The target is an AraC family transcriptional regulator from Eubacteriales.

Target sequence: MDWINRLNSAINYMEEHIKNEIDMEEVGKIAGCSSYHFQRMFTYMADITLSEYIRRRRMSLAAVDLLSGEKVIDVALSYGYDSPTAFNRAFKNIHGIAPSKISEEGVNIKSYPPIHFHISIKGECEMNYRIVKKGMRTKSWT

Starting antibody Fv, with heavy (HC) and light (LC) chains each numbered sequentially: VH: EVQLVQSGAEVKKPGASVKVSCKASGYTFKFLIIHWVRQAPGQGLEWMGRINFFLGGTNYAQKFQGRVTMTRDTSISTAYMELSRLRSDDTAVYYCARLGDDYWGQGTLVTVSS VL: QSVLTQPPSVSEAPRQRVTISCSGSSSNSRRIIIHWYQQLPGKAPKLLIYYNKLRAAGVSDRFSGSKSGTSASLAISGLQSEDEADYYCAAKDLISYLYVFGGGTKLTVL

All structures and binding effects here were computed, not measured, and reflect how a prediction model judged the interface.

## Variant 1: LC Tyr51 and Lys92

LC Y51H and K92R changed two neighbors of the target's Asp74. LC Tyr51, in CDR-L2, hydrogen-bonded to it and packed against it and Ile73, while LC Lys92, in CDR-L3, formed salt bridges with target Glu70 and Asp74. Predicted binding was far weaker, with no reliable pose. Arginine kept the charge, so side-chain shape or reach may have mattered at either position.

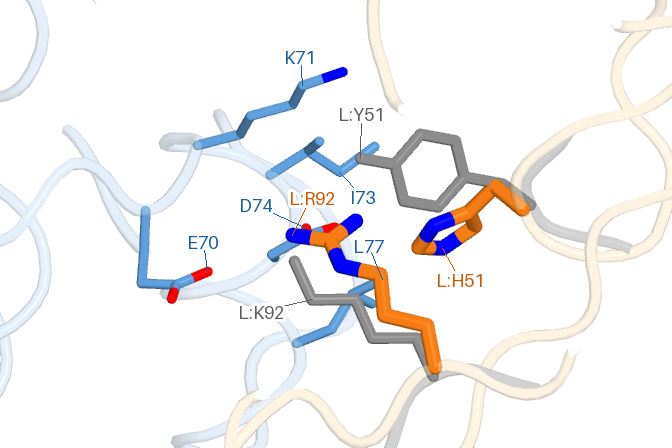
LC Y51H and K92R overlaid on the earlier pose near target Glu70, Ile73 and Asp74, with old side chains gray, new ones orange and target residues blue. The close-ups each come from a single predicted structure, whose polar contacts are dashed; the text goes by what most predictions agree on, which may be fewer bonds.

## Variant 2: CDR-L1, L2 and H2

This variant combined HC L55F with LC R30K, I33Y and Y51R. HC Leu55 grazed target Leu67 and Ser68, LC Arg30 had no consistent contact, LC Ile33 lay against target Leu77, and LC Tyr51 held target Asp74. The set was predicted to be severely damaging. No convincing complex emerged, perhaps because larger side chains crowded the target's Ile73–Leu77 helix.

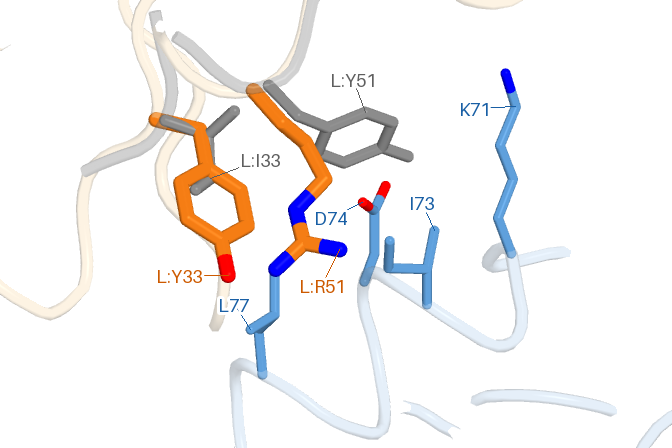
LC Y51R and I33Y overlaid on the earlier pose beside target Ile73, Asp74 and Leu77.

## Variant 3: HC Phe31 and Leu55

HC F31L shrank a CDR-H1 residue resting on target Leu67 and Ser103, and HC L55D put a charge where leucine brushed target Leu67 and Ser68. Predicted binding weakened sharply, and the model could not place the antibody confidently. A carboxylate may be a poor neighbor for the target's greasy Leu67, though neither swap was tested alone.

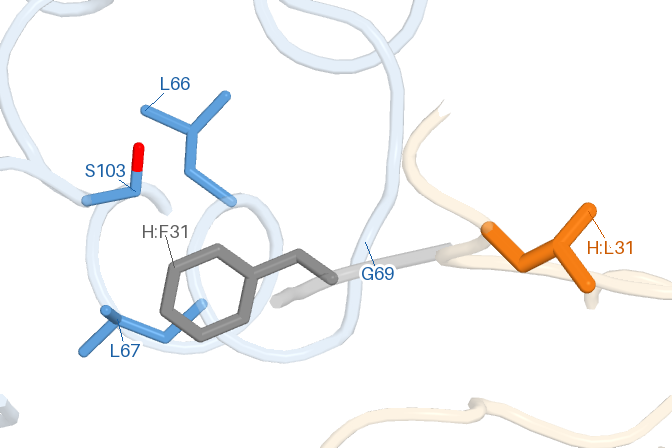
HC F31L overlaid on the earlier pose near target Leu67 and Ser103.

## Variant 4: CDR-H1, L1 and L2

Next came HC K30T and F31S with LC R31N and Y51F. HC Lys30 skimmed target Ser103, and HC Phe31 packed there and on Leu67. LC Arg31 hydrogen-bonded to the backbone of target Lys19 and Leu77, and LC Tyr51 to Asp74. The result was much weaker predicted binding and no trustworthy pose. Asparagine lacks arginine's reach and phenylalanine lacks a hydroxyl, so several hydrogen bonds may have gone at once.

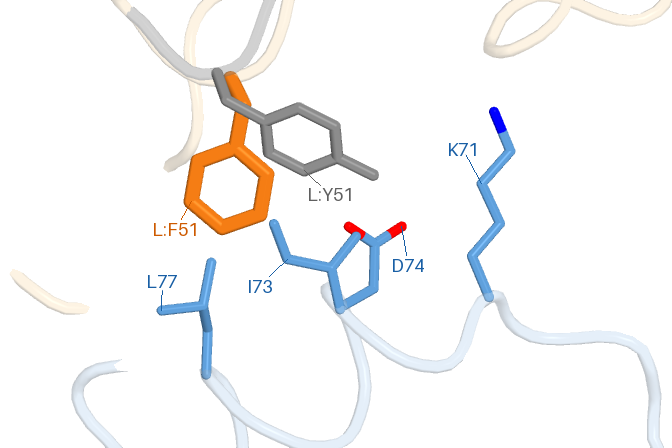
LC Y51F overlaid on the earlier pose beside target Ile73 and Asp74.

## Variant 5: LC Ser29

LC S29G removed a CDR-L1 side chain that had no stable contact with the target. The swap was predicted to be advantageous, and this variant became the current lead. Glycine made no steady contact either, so the contacts do not explain the gain, although it may have let the loop settle differently.

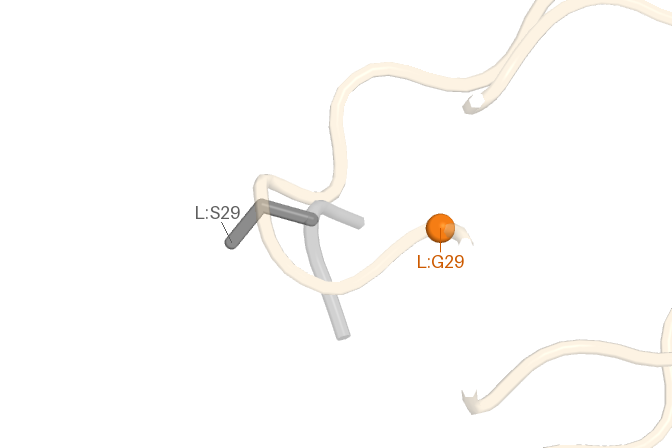
LC S29G with the earlier binder overlaid on the variant's pose, and no target residue near enough to draw.

## Variant 6: The three HC loops

HC F29N, I33A, F54L and G100N went in together. HC Phe29 had no lasting contact, HC Ile33 packed against target Gly69, and HC Phe54 and Gly100 lightly touched target Leu67 and Lys71, respectively. Predicted binding fell far below the current lead's, leaving no dependable pose. Trimming three hydrophobic side chains could have cost both packing and loop support.

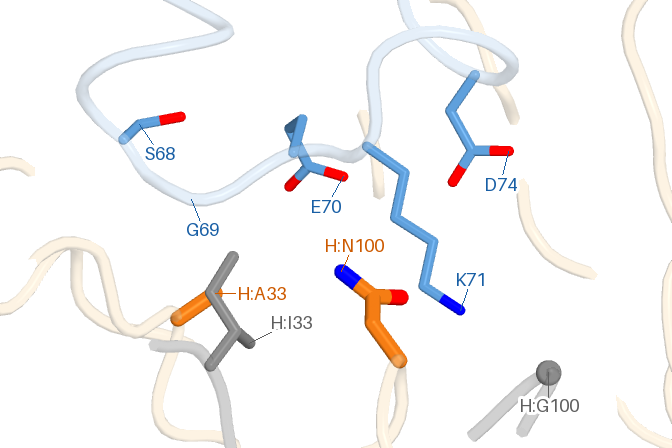
HC I33A and G100N near target Ser68, Gly69, Glu70 and Lys71.

## Variant 7: HC Leu55 and LC Tyr51

HC L55Y enlarged a residue now lying against target Ser68, while LC Y51F deleted the hydroxyl bonded to target Asp74. The pair was predicted to be highly damaging, and the pose became uncertain. Losing that hydrogen bond is a plausible cause, but so is the added bulk in CDR-H2.

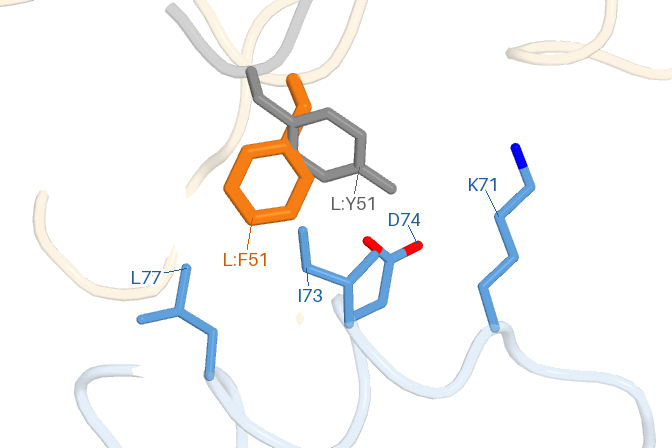
LC Y51F beside target Ile73 and Asp74.

## Variant 8: CDR-H1 and H2

The swaps were HC F31V, L32Y, N52E and G57L. In the current lead, only HC Asn52 among these steadily touched the target, packing on Ser68 and hydrogen-bonding to its backbone. Predicted binding was stronger, and all four were carried forward.

HC Tyr32 now met target Gly69, while HC Glu52 kept the packing without the hydrogen bond. HC Ile33 and Phe54 gained contacts with target Ser68 and Leu67, respectively. LC Leu94 gained a backbone bond to target Ser78, and LC Tyr97 lost its bond to Lys19. Broader packing may explain the gain, but no single swap can be credited.

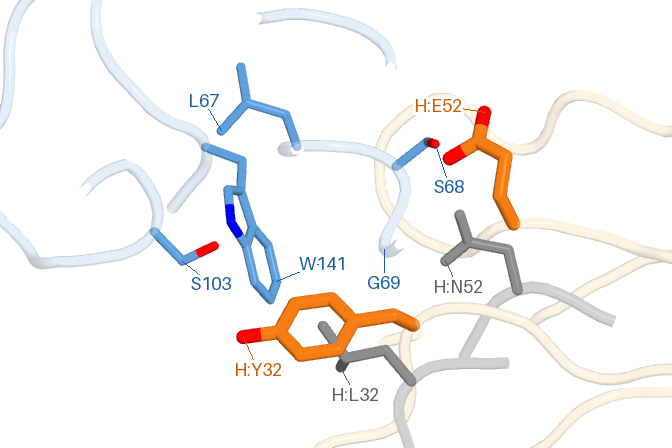
HC N52E and L32Y near target Leu67, Ser68 and Gly69.

## Variant 9: HC Tyr32 and LC Ile95

HC Y32Q replaced the ring on target Gly69, and LC I95E changed a residue that packed on target Lys19 and bonded to it through the backbone. Together they weakened predicted binding. HC Gln32 only grazed target Ser68, whereas LC Glu95 kept both Lys19 contacts and LC Tyr97 regained its bond there. Lost ring packing may have contributed, and the new acid formed no salt bridge to compensate.

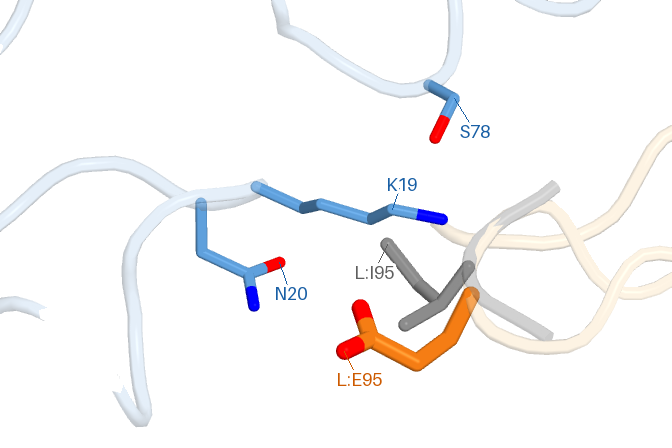
LC I95E near target Lys19, Asn20 and Ser78.

## Variant 10: HC Glu52 and LC Ser96

HC E52S shortened the side chain against target Ser68, and LC S96T altered a position with no regular contact. Predicted binding came out stronger, making this the current lead. HC Ser52 restored the hydrogen bond to the target's Ser68 backbone. HC Val31 now packed on target Ser103, and HC Leu55 on Leu67 and Ser68. A small hydrogen-bond donor probably let the loop sit closer, though LC Thr96, still without steady contact, may also have helped.

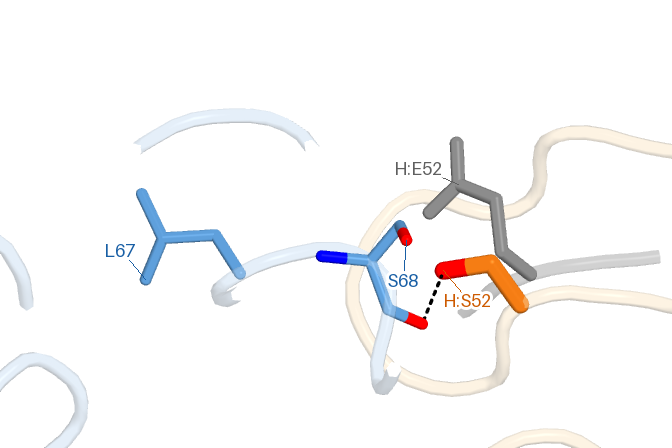
HC E52S beside target Leu67 and Ser68.

## Variant 11: HC Gly100

HC G100W put a large ring in CDR-H3, where glycine only brushed target Lys71. The prediction was for weaker binding. Yet the tryptophan packed on target Lys71 and hydrogen-bonded to Asp74, and LC Leu94 added packing on Ser78. These contacts do not account for the loss; this short loop may need glycine's flexibility or small size.

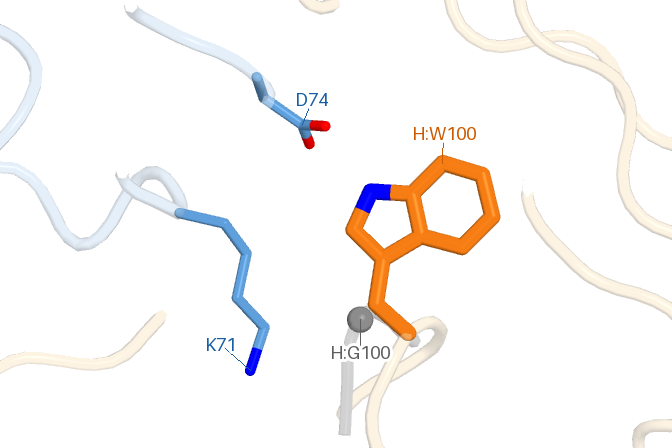
HC G100W beside target Lys71 and Asp74.

## Variant 12: HC Ile33

HC I33A cut back a side chain spanning target Ser68, Gly69 and Glu70. This was predicted to be damaging. Alanine scarcely reached Ser68 and Gly69, and the hydrogen bond to the target's Ser68 backbone passed from HC Ser52 to HC Arg50. Isoleucine's bulk likely fills the space over the target's Gly69, which has no side chain of its own.

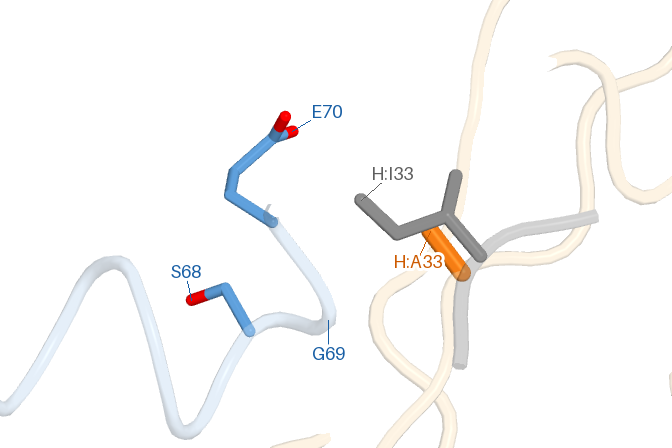
HC I33A facing target Ser68, Gly69 and Glu70.

## Variant 13: LC Arg31 and Tyr51

LC R31P removed hydrogen bonds to the backbone of target Lys19, Leu77 and Ser78, and LC Y51W replaced the tyrosine on target Ile73 and Asp74. Predicted binding was drastically weaker, with no credible pose. Proline cannot donate hydrogen bonds, and tryptophan places its donor differently from tyrosine, so either could have been responsible.

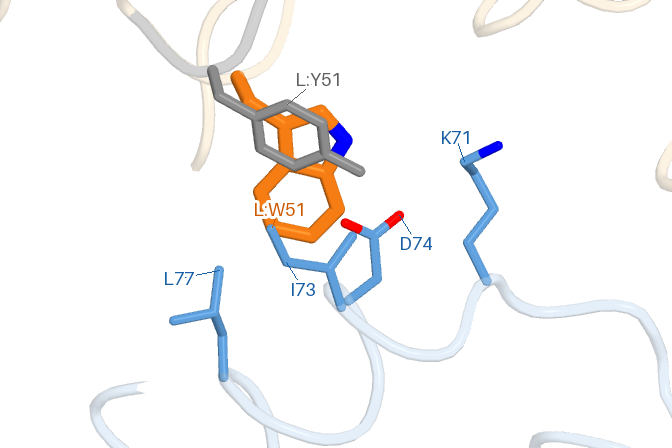
LC Y51W overlaid on the earlier pose near target Ile73 and Asp74.

## Variant 14: LC Ile95

LC I95Q put a neutral polar side chain at the residue contacting target Lys19. It was predicted to be tolerated, with no clear gain, so the current lead stayed. Glutamine kept the packing and backbone bond and added a hydrogen bond to target Asn20. Meanwhile, LC Leu94 traded its bond to target Ser78 for packing, so the changes may have canceled out.

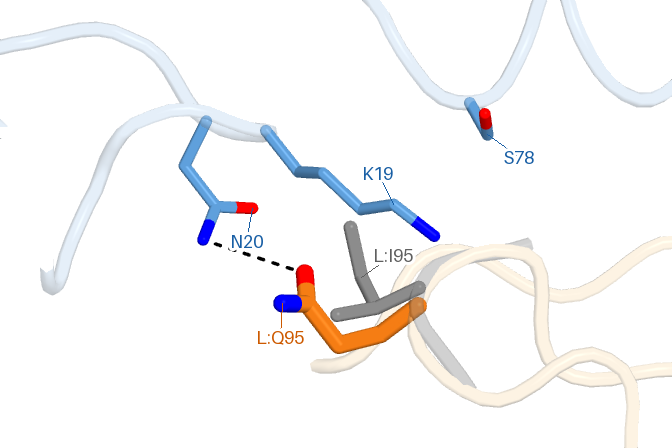
LC I95Q near target Lys19, Asn20 and Ser78.

## Variant 15: CDR-H1, H2 and L3

HC F29Y and S52N accompanied LC I95Y and Y97K. HC Phe29 skimmed target Ser103, HC Ser52 bonded to target Ser68, and LC Ile95 held target Lys19. LC Tyr97 hydrogen-bonded to target Asp65 and Ser78 and packed on both and on Glu70. Predicted binding dropped steeply, and the model found no firm pose. Losing the well-connected tyrosine is the leading suspect, since lysine complements the nearby acids but cannot mimic a ring.

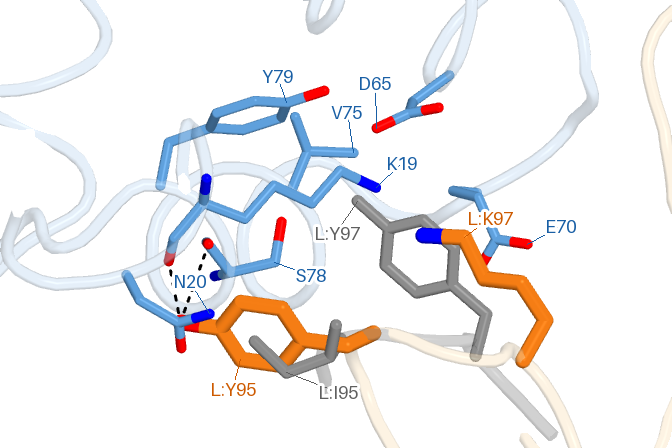
LC Y97K and I95Y near target Lys19, Asp65, Glu70 and Ser78.

## Variant 16: HC Tyr32

HC Y32H exchanged rings at a position that by now only grazed target Ser68 and Gly69. Predicted binding was essentially unchanged, and the swap was not kept. Histidine made the same faint contacts, suggesting that either ring fits this peripheral spot.

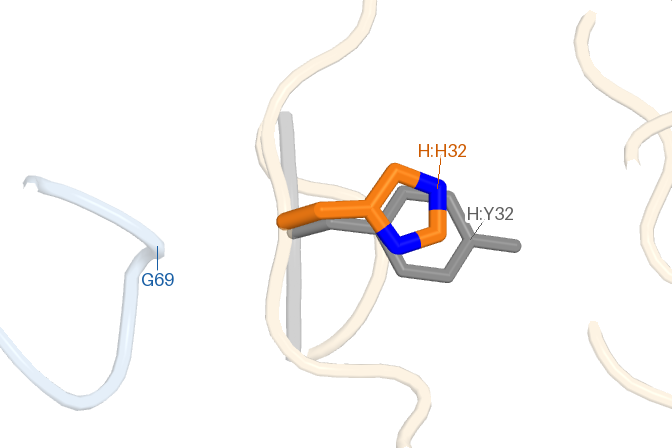
HC Y32H beside target Gly69.

## Variant 17: LC Leu94

LC L94K put a charge where leucine packed on target Leu77 and made a backbone bond to Ser78. Weaker binding was predicted. The bond survived but the packing vanished, and although LC Tyr97 gained contact with target Asp74, LC Arg31 lost its bonds to Lys19 and Ser78. The leucine pairing probably helped hold both LC loops in place.

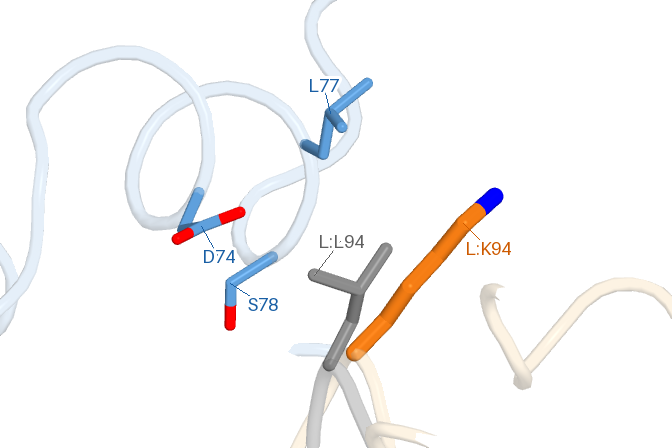
LC L94K near target Asp74, Leu77 and Ser78.

## What the predictions favor

Variant 10 was the best design, with a confidently modeled interface and far stronger predicted binding than the start. It carried HC F31V, L32Y, N52S and G57L, plus LC S29G and S96T.

Final sequence: VH: EVQLVQSGAEVKKPGASVKVSCKASGYTFKVYIIHWVRQAPGQGLEWMGRISFFLGLTNYAQKFQGRVTMTRDTSISTAYMELSRLRSDDTAVYYCARLGDDYWGQGTLVTVSS VL: QSVLTQPPSVSEAPRQRVTISCSGSSSNGRRIIIHWYQQLPGKAPKLLIYYNKLRAAGVSDRFSGSKSGTSASLAISGLQSEDEADYYCAAKDLITYLYVFGGGTKLTVL

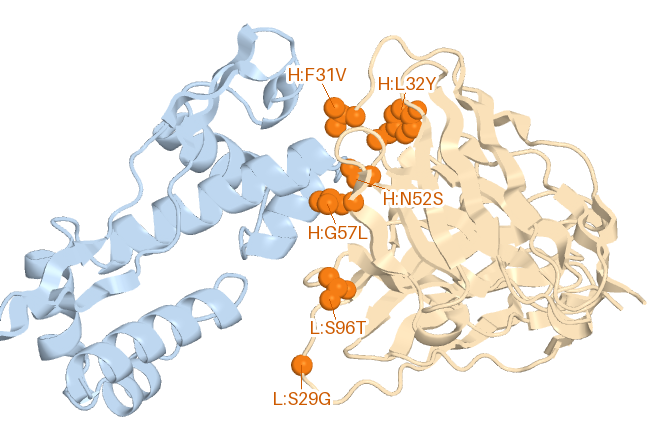
The final complex, with the target pale blue, the binder pale orange and side chains that differ from the start as orange spheres.

The predictions favor complementary charges along the target's Glu70–Asp74 stretch: HC Arg50 against Glu70, HC Asp101 against Lys71, and LC Lys92 against Glu70 and Asp74. They also favor hydrogen-bond donors, with LC Tyr51 at target Asp74, LC Tyr97 at Asp65 and Ser78, LC Arg31 reaching the target backbone, and a small one, HC Ser52, at Ser68. Every variant replacing LC Arg31, Tyr51, Lys92 or Tyr97 lost its confident pose, though always alongside other swaps.

Hydrophobic side chains suit the remaining patches: HC Ile33 over target Ser68–Glu70, HC Val31 and Leu55 at Leu67, HC Phe54 at Trp141, and LC Leu94 on Leu77. HC position 32 tolerated histidine, and LC position 95 glutamine. The single swaps argue against shrinking HC Ile33, putting lysine at LC position 94, or filling HC Gly100 with a bulky ring, even one that adds contacts.